# Designing a minibinder for an Aliiroseovarius HdeA/HdeB family protein

Target sequence: MRLSTILIAILTATVGRADMIDLDDPAAFCTQMAQAYDWSDNSDAVANCPCSFAGLKDQMTPGMFGITLNWQLDPATLRTNLPEDMTIANFYDTVAPVFGSVEQACGPMR

Starting binder: MTFEEFEKAYNEFVAKIRALQEKADALGPNAEETLKEISREVIGFKELIDKYMFDNREELTPEEKMKLRKMHMHLMQILVKTKARL

The predicted pose of the binder on its target:
């Protein structure tokens, strides 16, 4: 049976990156953000993150929401995840107003 | 390019942006062209951060990656404020 070999390879080789984000789980995302940005001294960011998650989700298409969450955790993913017809400049022009709206509603997440 | 060299470039860039922000403040209602310049420059540097992180992802330490994430979000804060004035 090859099951044990597959389990070992999957568990050891493929697990452990924040780039696998559940778009319906704000607590998991916010835990990852707190670790990635070291929010140990930033209780406002910790408190505001779930509100910010909900605001981004409400104001973006699911595709853009997923790209945005991955980009926040790992900026290097942006250039590989953008749709073929969207430039990095277009992405920033698109999301900056949404981030401004969310920050005004929820407080900063910095 | 080493992380130290990139970090120096980032700090010099931030100083440039702060000078442009002071110019925009002095211009008041006439700041539109300067605010657009800030937006273009910030987006350009954010692209450099993205590329640097991608190209060096296997060499960067966890601490260096955290610093780059903080730089990236600091520039996002600047971009959001700039766009709000436009």
């Amino acid at each position: 049976m090859r099951l044990s070999t597959i389990l070992i390879a999957i568990l050891t080789a493929t697990v452990g990156r924040a780039d696998m984000i559940d778009l319906d789980d704000p607590a998991a995302f916010c835990t990852q953000m707190a670790q990635a940005y070291d929010w140990s001294d930033n209780s406002d960011a910790v408190a505001n993150c779930p509100c910010s998650f909900a605001g981004l989700k409400d104001q973006m298409t699911p595709g853009m929401f997923g790209i945005t969450l991955n980009w926040q955790l790992d900026p290097a993913t942006l250039r590989t995840n953008l749709p073929e017809d969207m430039t990095i400049a277009n992405f920033y022009d698109t999301v900056a107003p949404v981030f401004g709206s969310v920050e005004q509603a929820c407080g900063p997440m910095r | 390019m080493t992380f130290e060299e990139f970090e120096k470039a980032y700090n010099e860039f931030v100083a440039k942006i702060r000078a442009l922000q002071e110019k925009a403040d002095a211009l008041g209602p006439n700041a539109e062209e300067t605010l657009k310049e800030i937006s273009r420059e910030v987006i350009g540097f954010k692209e450099l951060i993205d590329k640097y992180m991608f190209d060096n992802r296997e060499e960067l330490t966890p601490e260096e990656k955290m610093k780059l994430r903080k730089m990236h979000m600091h520039l996002m804060q600047i971009l959001v404020k700039t766009k709000a004035r436009l």

Every structure and outcome here is a model's prediction, not a laboratory result.

## E47Q+M76F

Against the starting design, the first reference, E47Q+M76F has a looser predicted hold on the target. On binder helix 2, Q47 still lies against target I88. On helix 3, F76 keeps methionine's contacts with target W71, V95, A96 and F99 but loses Y92. Neither mutation can be blamed individually.

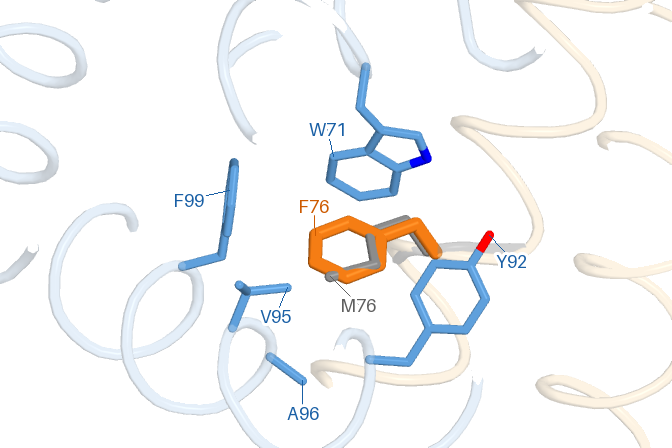
M76F beside target W71, Y92, V95, A96 and F99, with the old side chain gray, the new one orange and the target blue. In every panel, a dashed line is a polar contact in that particular model; the discussion ignores those that don't recur across predictions.

## K70A

The computed verdict on K70A is a large loss. The helix 3 lysine rests against target Y37, which alanine no longer holds. Its long hydrocarbon stem probably covers the ring, and a new hydrogen bond from binder R69 to the backbone of target L73 does not compensate.

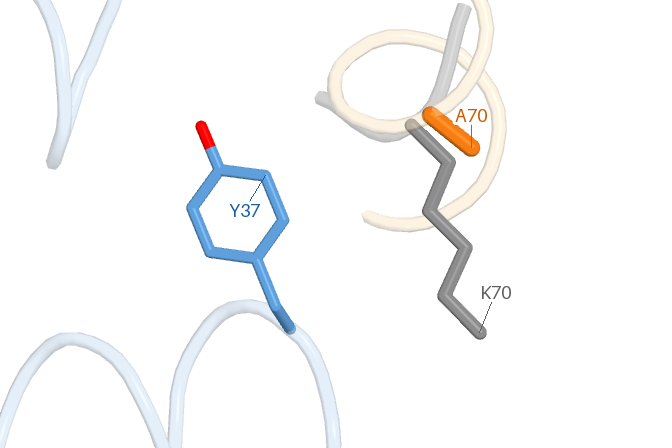
K70A beside target Y37.

## I43Y+E47Q+V80D

I43Y+E47Q+V80D is predicted to underperform the reference badly. The model cannot place it reliably, so its contacts are unknown. Binder I43 originally meets target A89 and Y92, and V80 meets A96; a charge beside that nonpolar alanine is one possible cost.

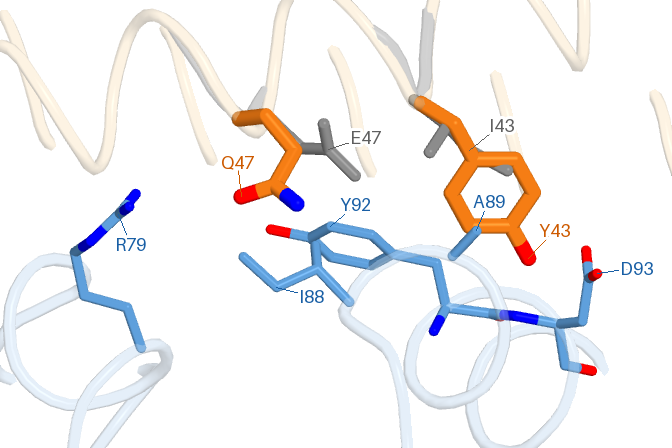
I43Y+E47Q laid onto the reference pose, near target I88, A89 and Y92.

## K46L

K46L brings essentially no change in predicted engagement and is not kept. Leucine replaces lysine against target Y92, suggesting that this helix 2 contact needs no charge. Binder M76 meanwhile loses target V95, A96 and F99.

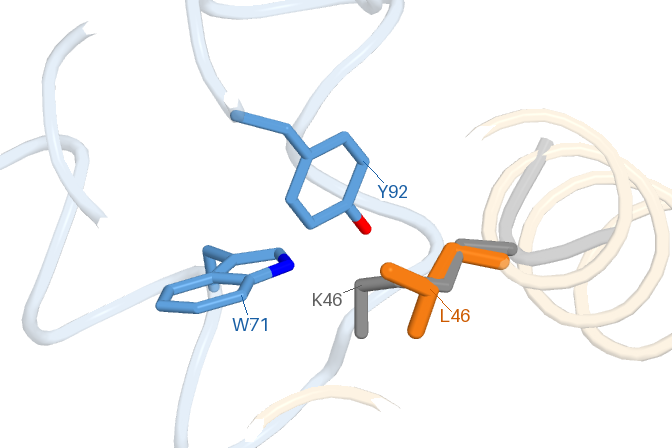
K46L beside target W71 and Y92.

## D50M+R69Y+K83M

D50M+R69Y+K83M greatly weakens predicted binding, and no dependable pose emerges. Binder D50 only grazes the target in the reference, but R69 hydrogen-bonds to the backbone of target A36 and K83 forms a salt bridge with target D93. Giving up both polar links may be costly.

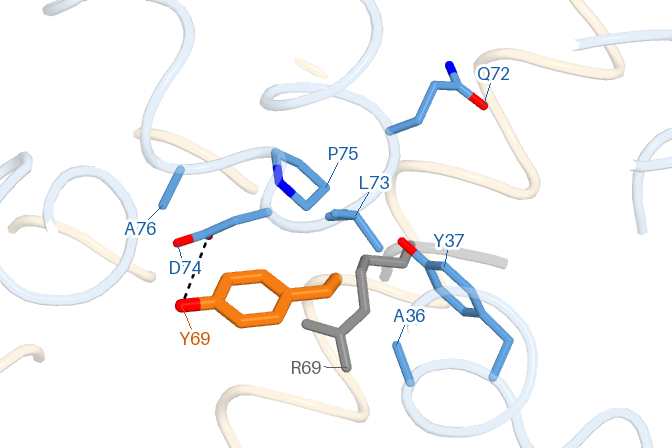
R69Y near target A36, Y37 and P75.

## F54H+M73W+M76F

F54H+M73W+M76F stabilizes the modelled complex and becomes the reference. Binder M73 touches only target Y37, whereas W73 also reaches W71, Q72 and F99 and hydrogen-bonds to the backbone of M109. F76 retains all of methionine's partners, and H54 gives up the contact with target A76. The broad indole, well suited to aromatic neighbors, is the likeliest contributor, though it is not tested alone.

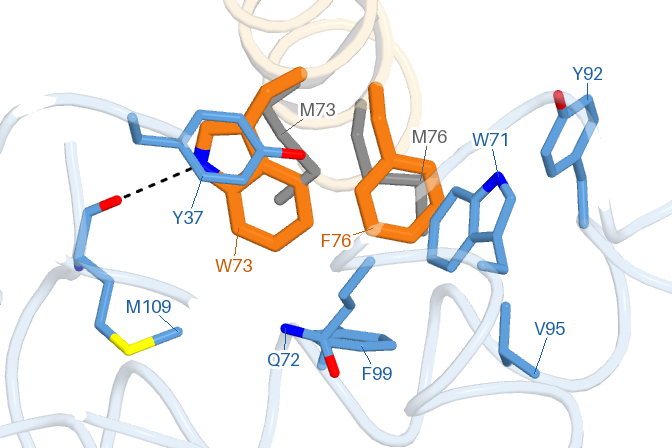
M73W+M76F among target Y37, W71, Y92, F99 and M109.

## I43L+K46H+V80T

With I43L+K46H+V80T, the predicted hold is much looser. Binder L43 and H46 both keep target Y92, but T80 only skims A96 and G100, where valine sits against A96 and F99. A hydroxyl may suit this nonpolar patch poorly. Binder W73 also loses target W71.

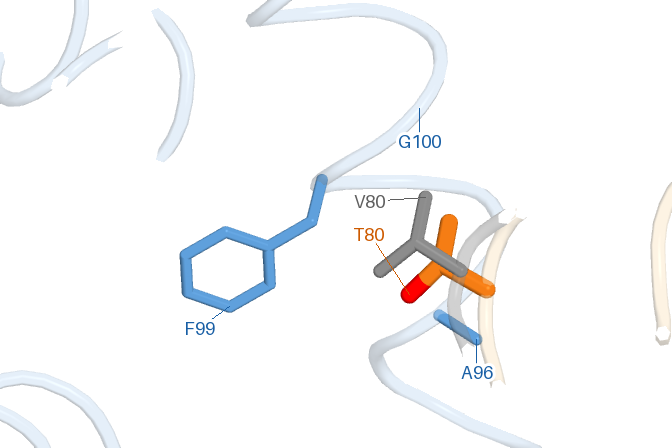
V80T beside target A96, F99 and G100.

## K46L+M66Q

K46L+M66Q is a computed gain and becomes the reference. Binder L46 stays against target Y92, while Q66 trades contact with Y37 and D38 for a hydrogen bond to the backbone of A36. Helix 2 also gains contacts, E47 with target I88 and A89, and K51 with target R79. K46L was neutral earlier, which hints at Q66, but the background has since changed.

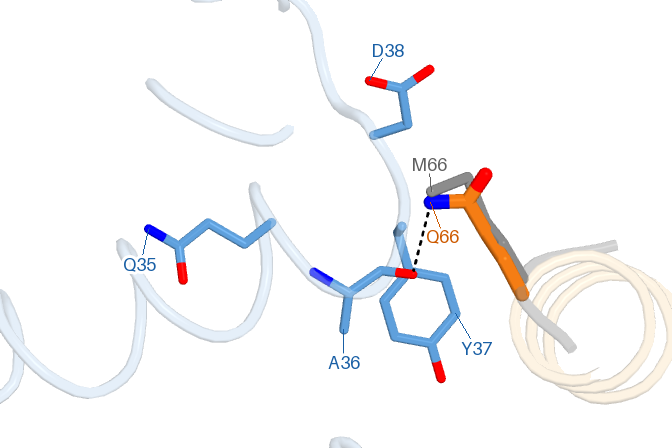
M66Q beside target Q35, A36, Y37 and D38.

## L79A+K81R

L79A+K81R falls far below the reference in the prediction. Shortening binder L79 removes its contacts with target Y92 and A96. R81 gains a salt bridge to target E103 but remains near the like-charged R110. The new ion pair probably cannot repay the lost nonpolar packing.

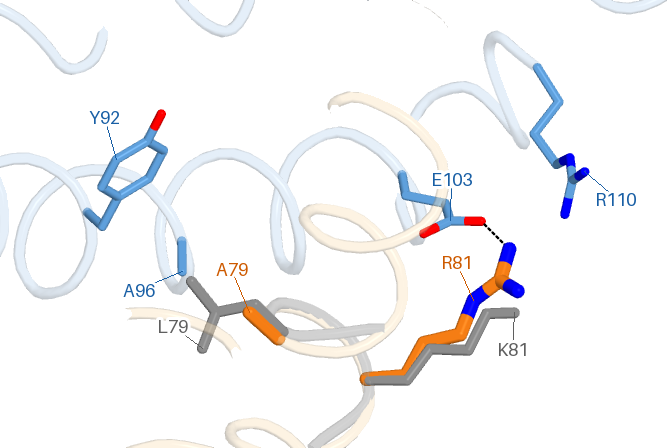
L79A+K81R near target Y92, A96, E103 and R110.

## H72S+F76I

The predicted effect of H72S+F76I on engagement is a loss. Binder S72 gives up histidine's hydrogen bonds to target W71 and Y92. I76 keeps target W71, Y92 and F99 but, being smaller than phenylalanine, misses V95 and A96. This variant alone cannot separate the two changes.

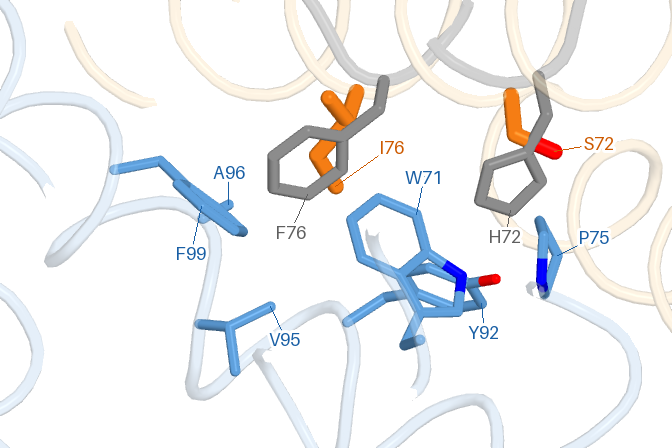
H72S+F76I among target W71, P75, Y92, V95, A96 and F99.

## I43A+E47Y+L79F

I43A+E47Y+L79F weakens predicted binding. Binder A43 largely withdraws from target A89 and Y92, and Y47 reaches target R79 but loses the hydrogen bond to A89's backbone. F79 keeps leucine's partners, yet binder H72 loses its hydrogen bonds and F76 loses target A96, perhaps because the added ring shifts the packing.

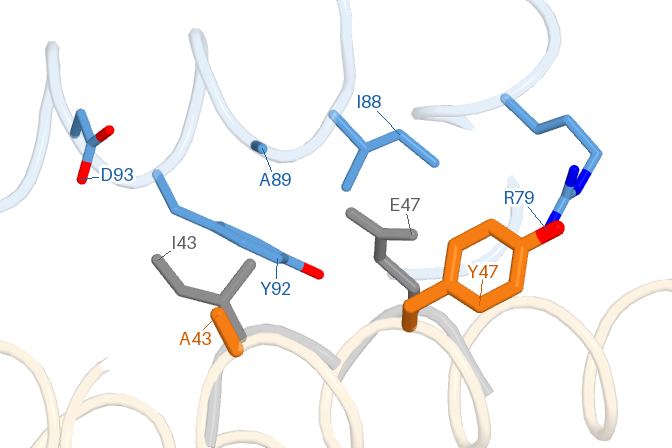
I43A+E47Y near target R79, I88, A89 and Y92.

## E47H+R69Y+L79G

E47H+R69Y+L79G destabilizes the modelled complex. Binder H47 loses the hydrogen bond to target A89, and Y69 exchanges the one to A36 for one to D74. G79 leaves target Y92 and A96 and, as a glycine, may also loosen helix 3.

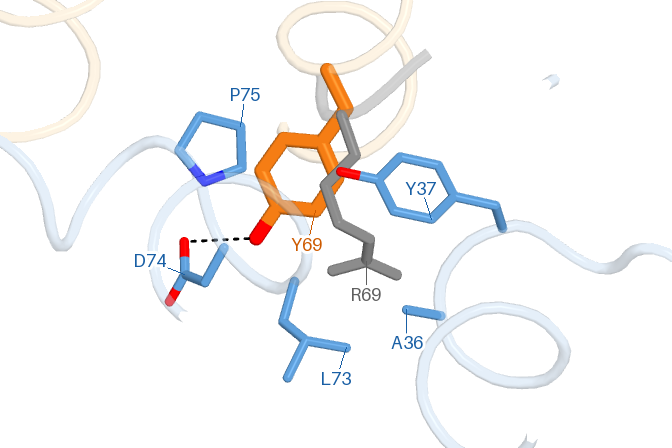
R69Y near target A36, Y37, D74 and P75.

## I43F+L46F+Q77R

I43F+L46F+Q77R holds the target far more loosely in the model. The phenylalanines reach no new partners, and binder E47 and K51 lose their contacts, suggesting that the added bulk displaces helix 2. The loss comes despite binder R77 forming a salt bridge with target E103 and a hydrogen bond to R110's backbone.

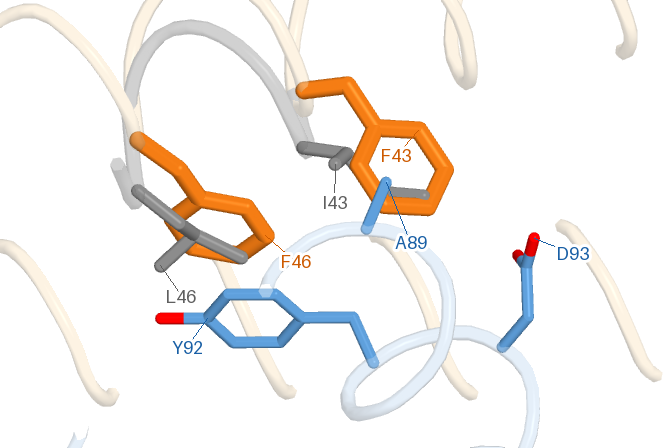
I43F+L46F beside target A89, Y92 and D93.

## L46I

For L46I, the computed verdict is a heavy loss. Isoleucine still meets target Y92, while binder K51 loses target R79 and binder R69 gains P75. These shifts hardly explain the size of the drop; branching close to the backbone may fit this helical position poorly.

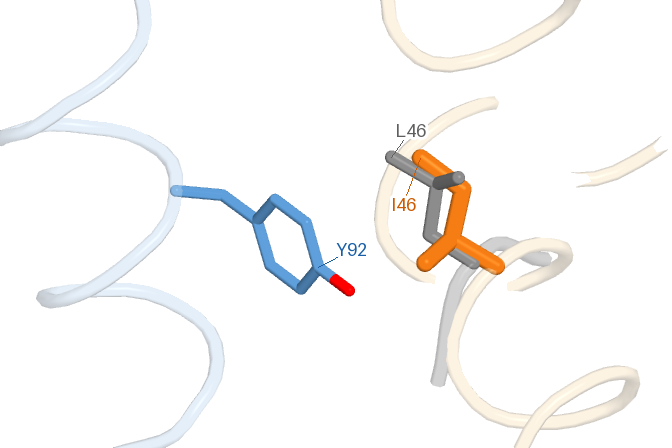
L46I beside target Y92.

## Q66T

Q66T roughly matches the reference in the prediction and is not adopted. The shorter threonine loses the hydrogen bond to target A36 and only brushes that end of the site. The bond therefore seems dispensable, although a new one from binder R69 to target L73's backbone may compensate.

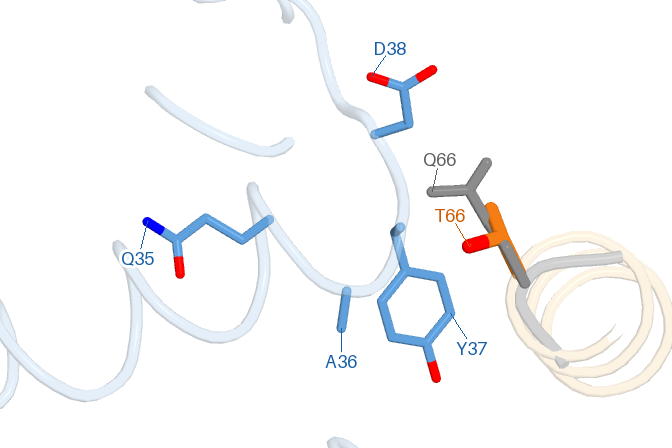
Q66T near target A36, Y37 and D38.

## H72S

H72S alone improves predicted engagement and becomes the reference. Serine keeps target P75 but loses the hydrogen bonds to W71 and Y92. Binder D50 now meets target R79 and I88, and M53 meets A76, so the smaller residue may let helix 2 settle differently. The result also points to F76I as the cause of the H72S+F76I loss.

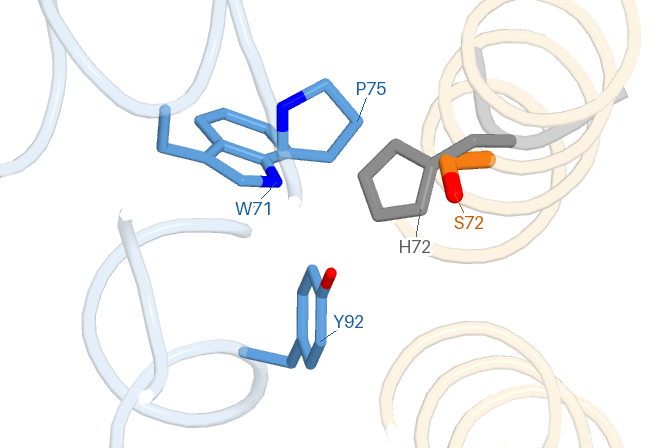
H72S near target W71, P75 and Y92.

## H54Y+W73L+K83Y

H54Y+W73L+K83Y sharply weakens predicted binding. Binder L73 retains only target Y37, giving up M33, W71, Q72, F99 and M109. Y83 replaces the salt bridge to target D93 with a hydrogen bond, and Y54 stays against target R79. Losing the tryptophan's wide footprint is the most plausible cause, though it is not isolated.

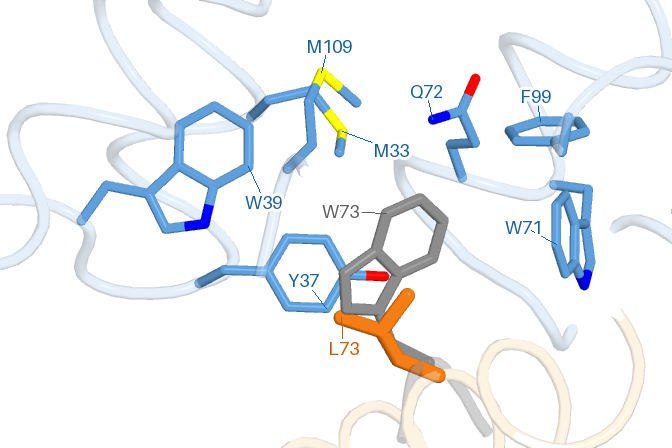
W73L among target M33, Y37, W71, Q72, F99 and M109.

## D50N

D50N leaves the modelled complex about as stable and is not kept. Binder D50's salt bridge to target R79 gives way to hydrogen bonds from asparagine to target Y92 and the backbone of P75. The two polar arrangements appear comparable.

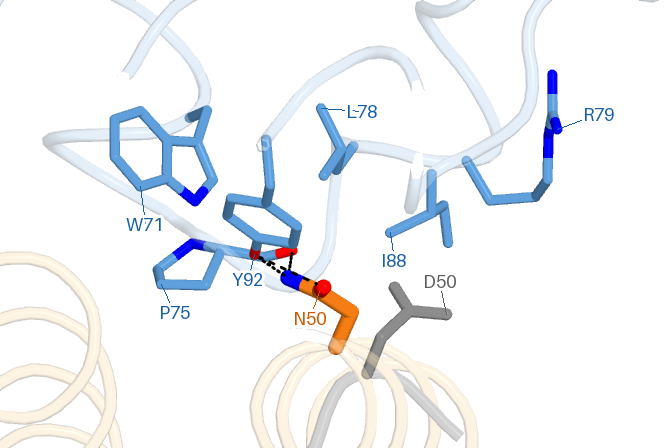
D50N near target P75, R79, I88 and Y92.

## I43F+E47R+S72R

I43F+E47R+S72R gives a much looser predicted hold. Binder F43 adds target I88 and Y92, but R47 loses I88 and A89. R72 hydrogen-bonds to target Y37 and Q72's backbone, while binder D50, M53 and H54 each lose a contact. Renewed bulk at 72 may undo the helix 2 fit seen with serine.

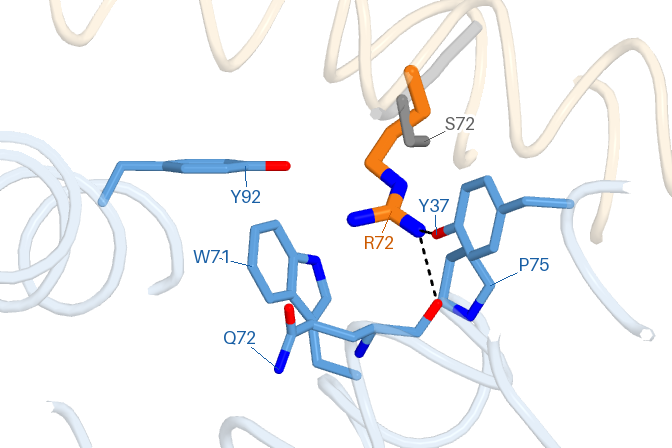
S72R among target Y37, W71, Q72 and P75.

## The resulting design

The best design carries K46L+F54H+M66Q+H72S+M73W+M76F. It is predicted to bind far better than the start, with a confidently modelled interface.

Final binder: MTFEEFEKAYNEFVAKIRALQEKADALGPNAEETLKEISREVIGFLELIDKYMHDNREELTPEEKQKLRKMSWHLFQILVKTKARL

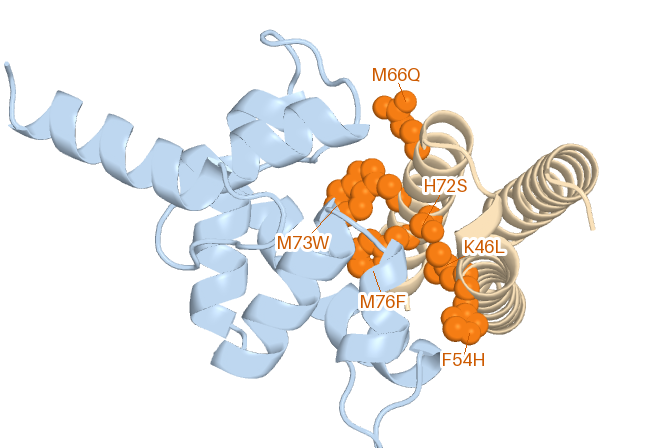
The final complex, with the target pale blue, the binder pale orange and the changed side chains as orange spheres.

## What this target wants

The predictions favor large aromatic side chains at the center of binder helix 3: W73 spanning target Y37, W71, F99 and M109, and F76 against W71, Y92, V95, A96 and F99. Beside them, they favor serine over histidine at binder 72, lysine over alanine at 70, and nonpolar L79 and V80 over target A96.

On binder helix 2, the model prefers leucine to isoleucine at 46, against target Y92, and accepts aspartate or asparagine at 50. Binder I43, E47, R69 and K83 are worth keeping, although they were only changed in combinations. Position 66 tolerates glutamine or threonine.

The predictions argue against shrinking binder 70, 76 or 46's leucine reach, and, less directly, against smaller residues at 73 and 79, polar ones at 80 and aromatic ones at 43. Extra hydrogen bonds or salt bridges are no reliable guide: variants that add them while losing nonpolar packing repeatedly fare worse in the model.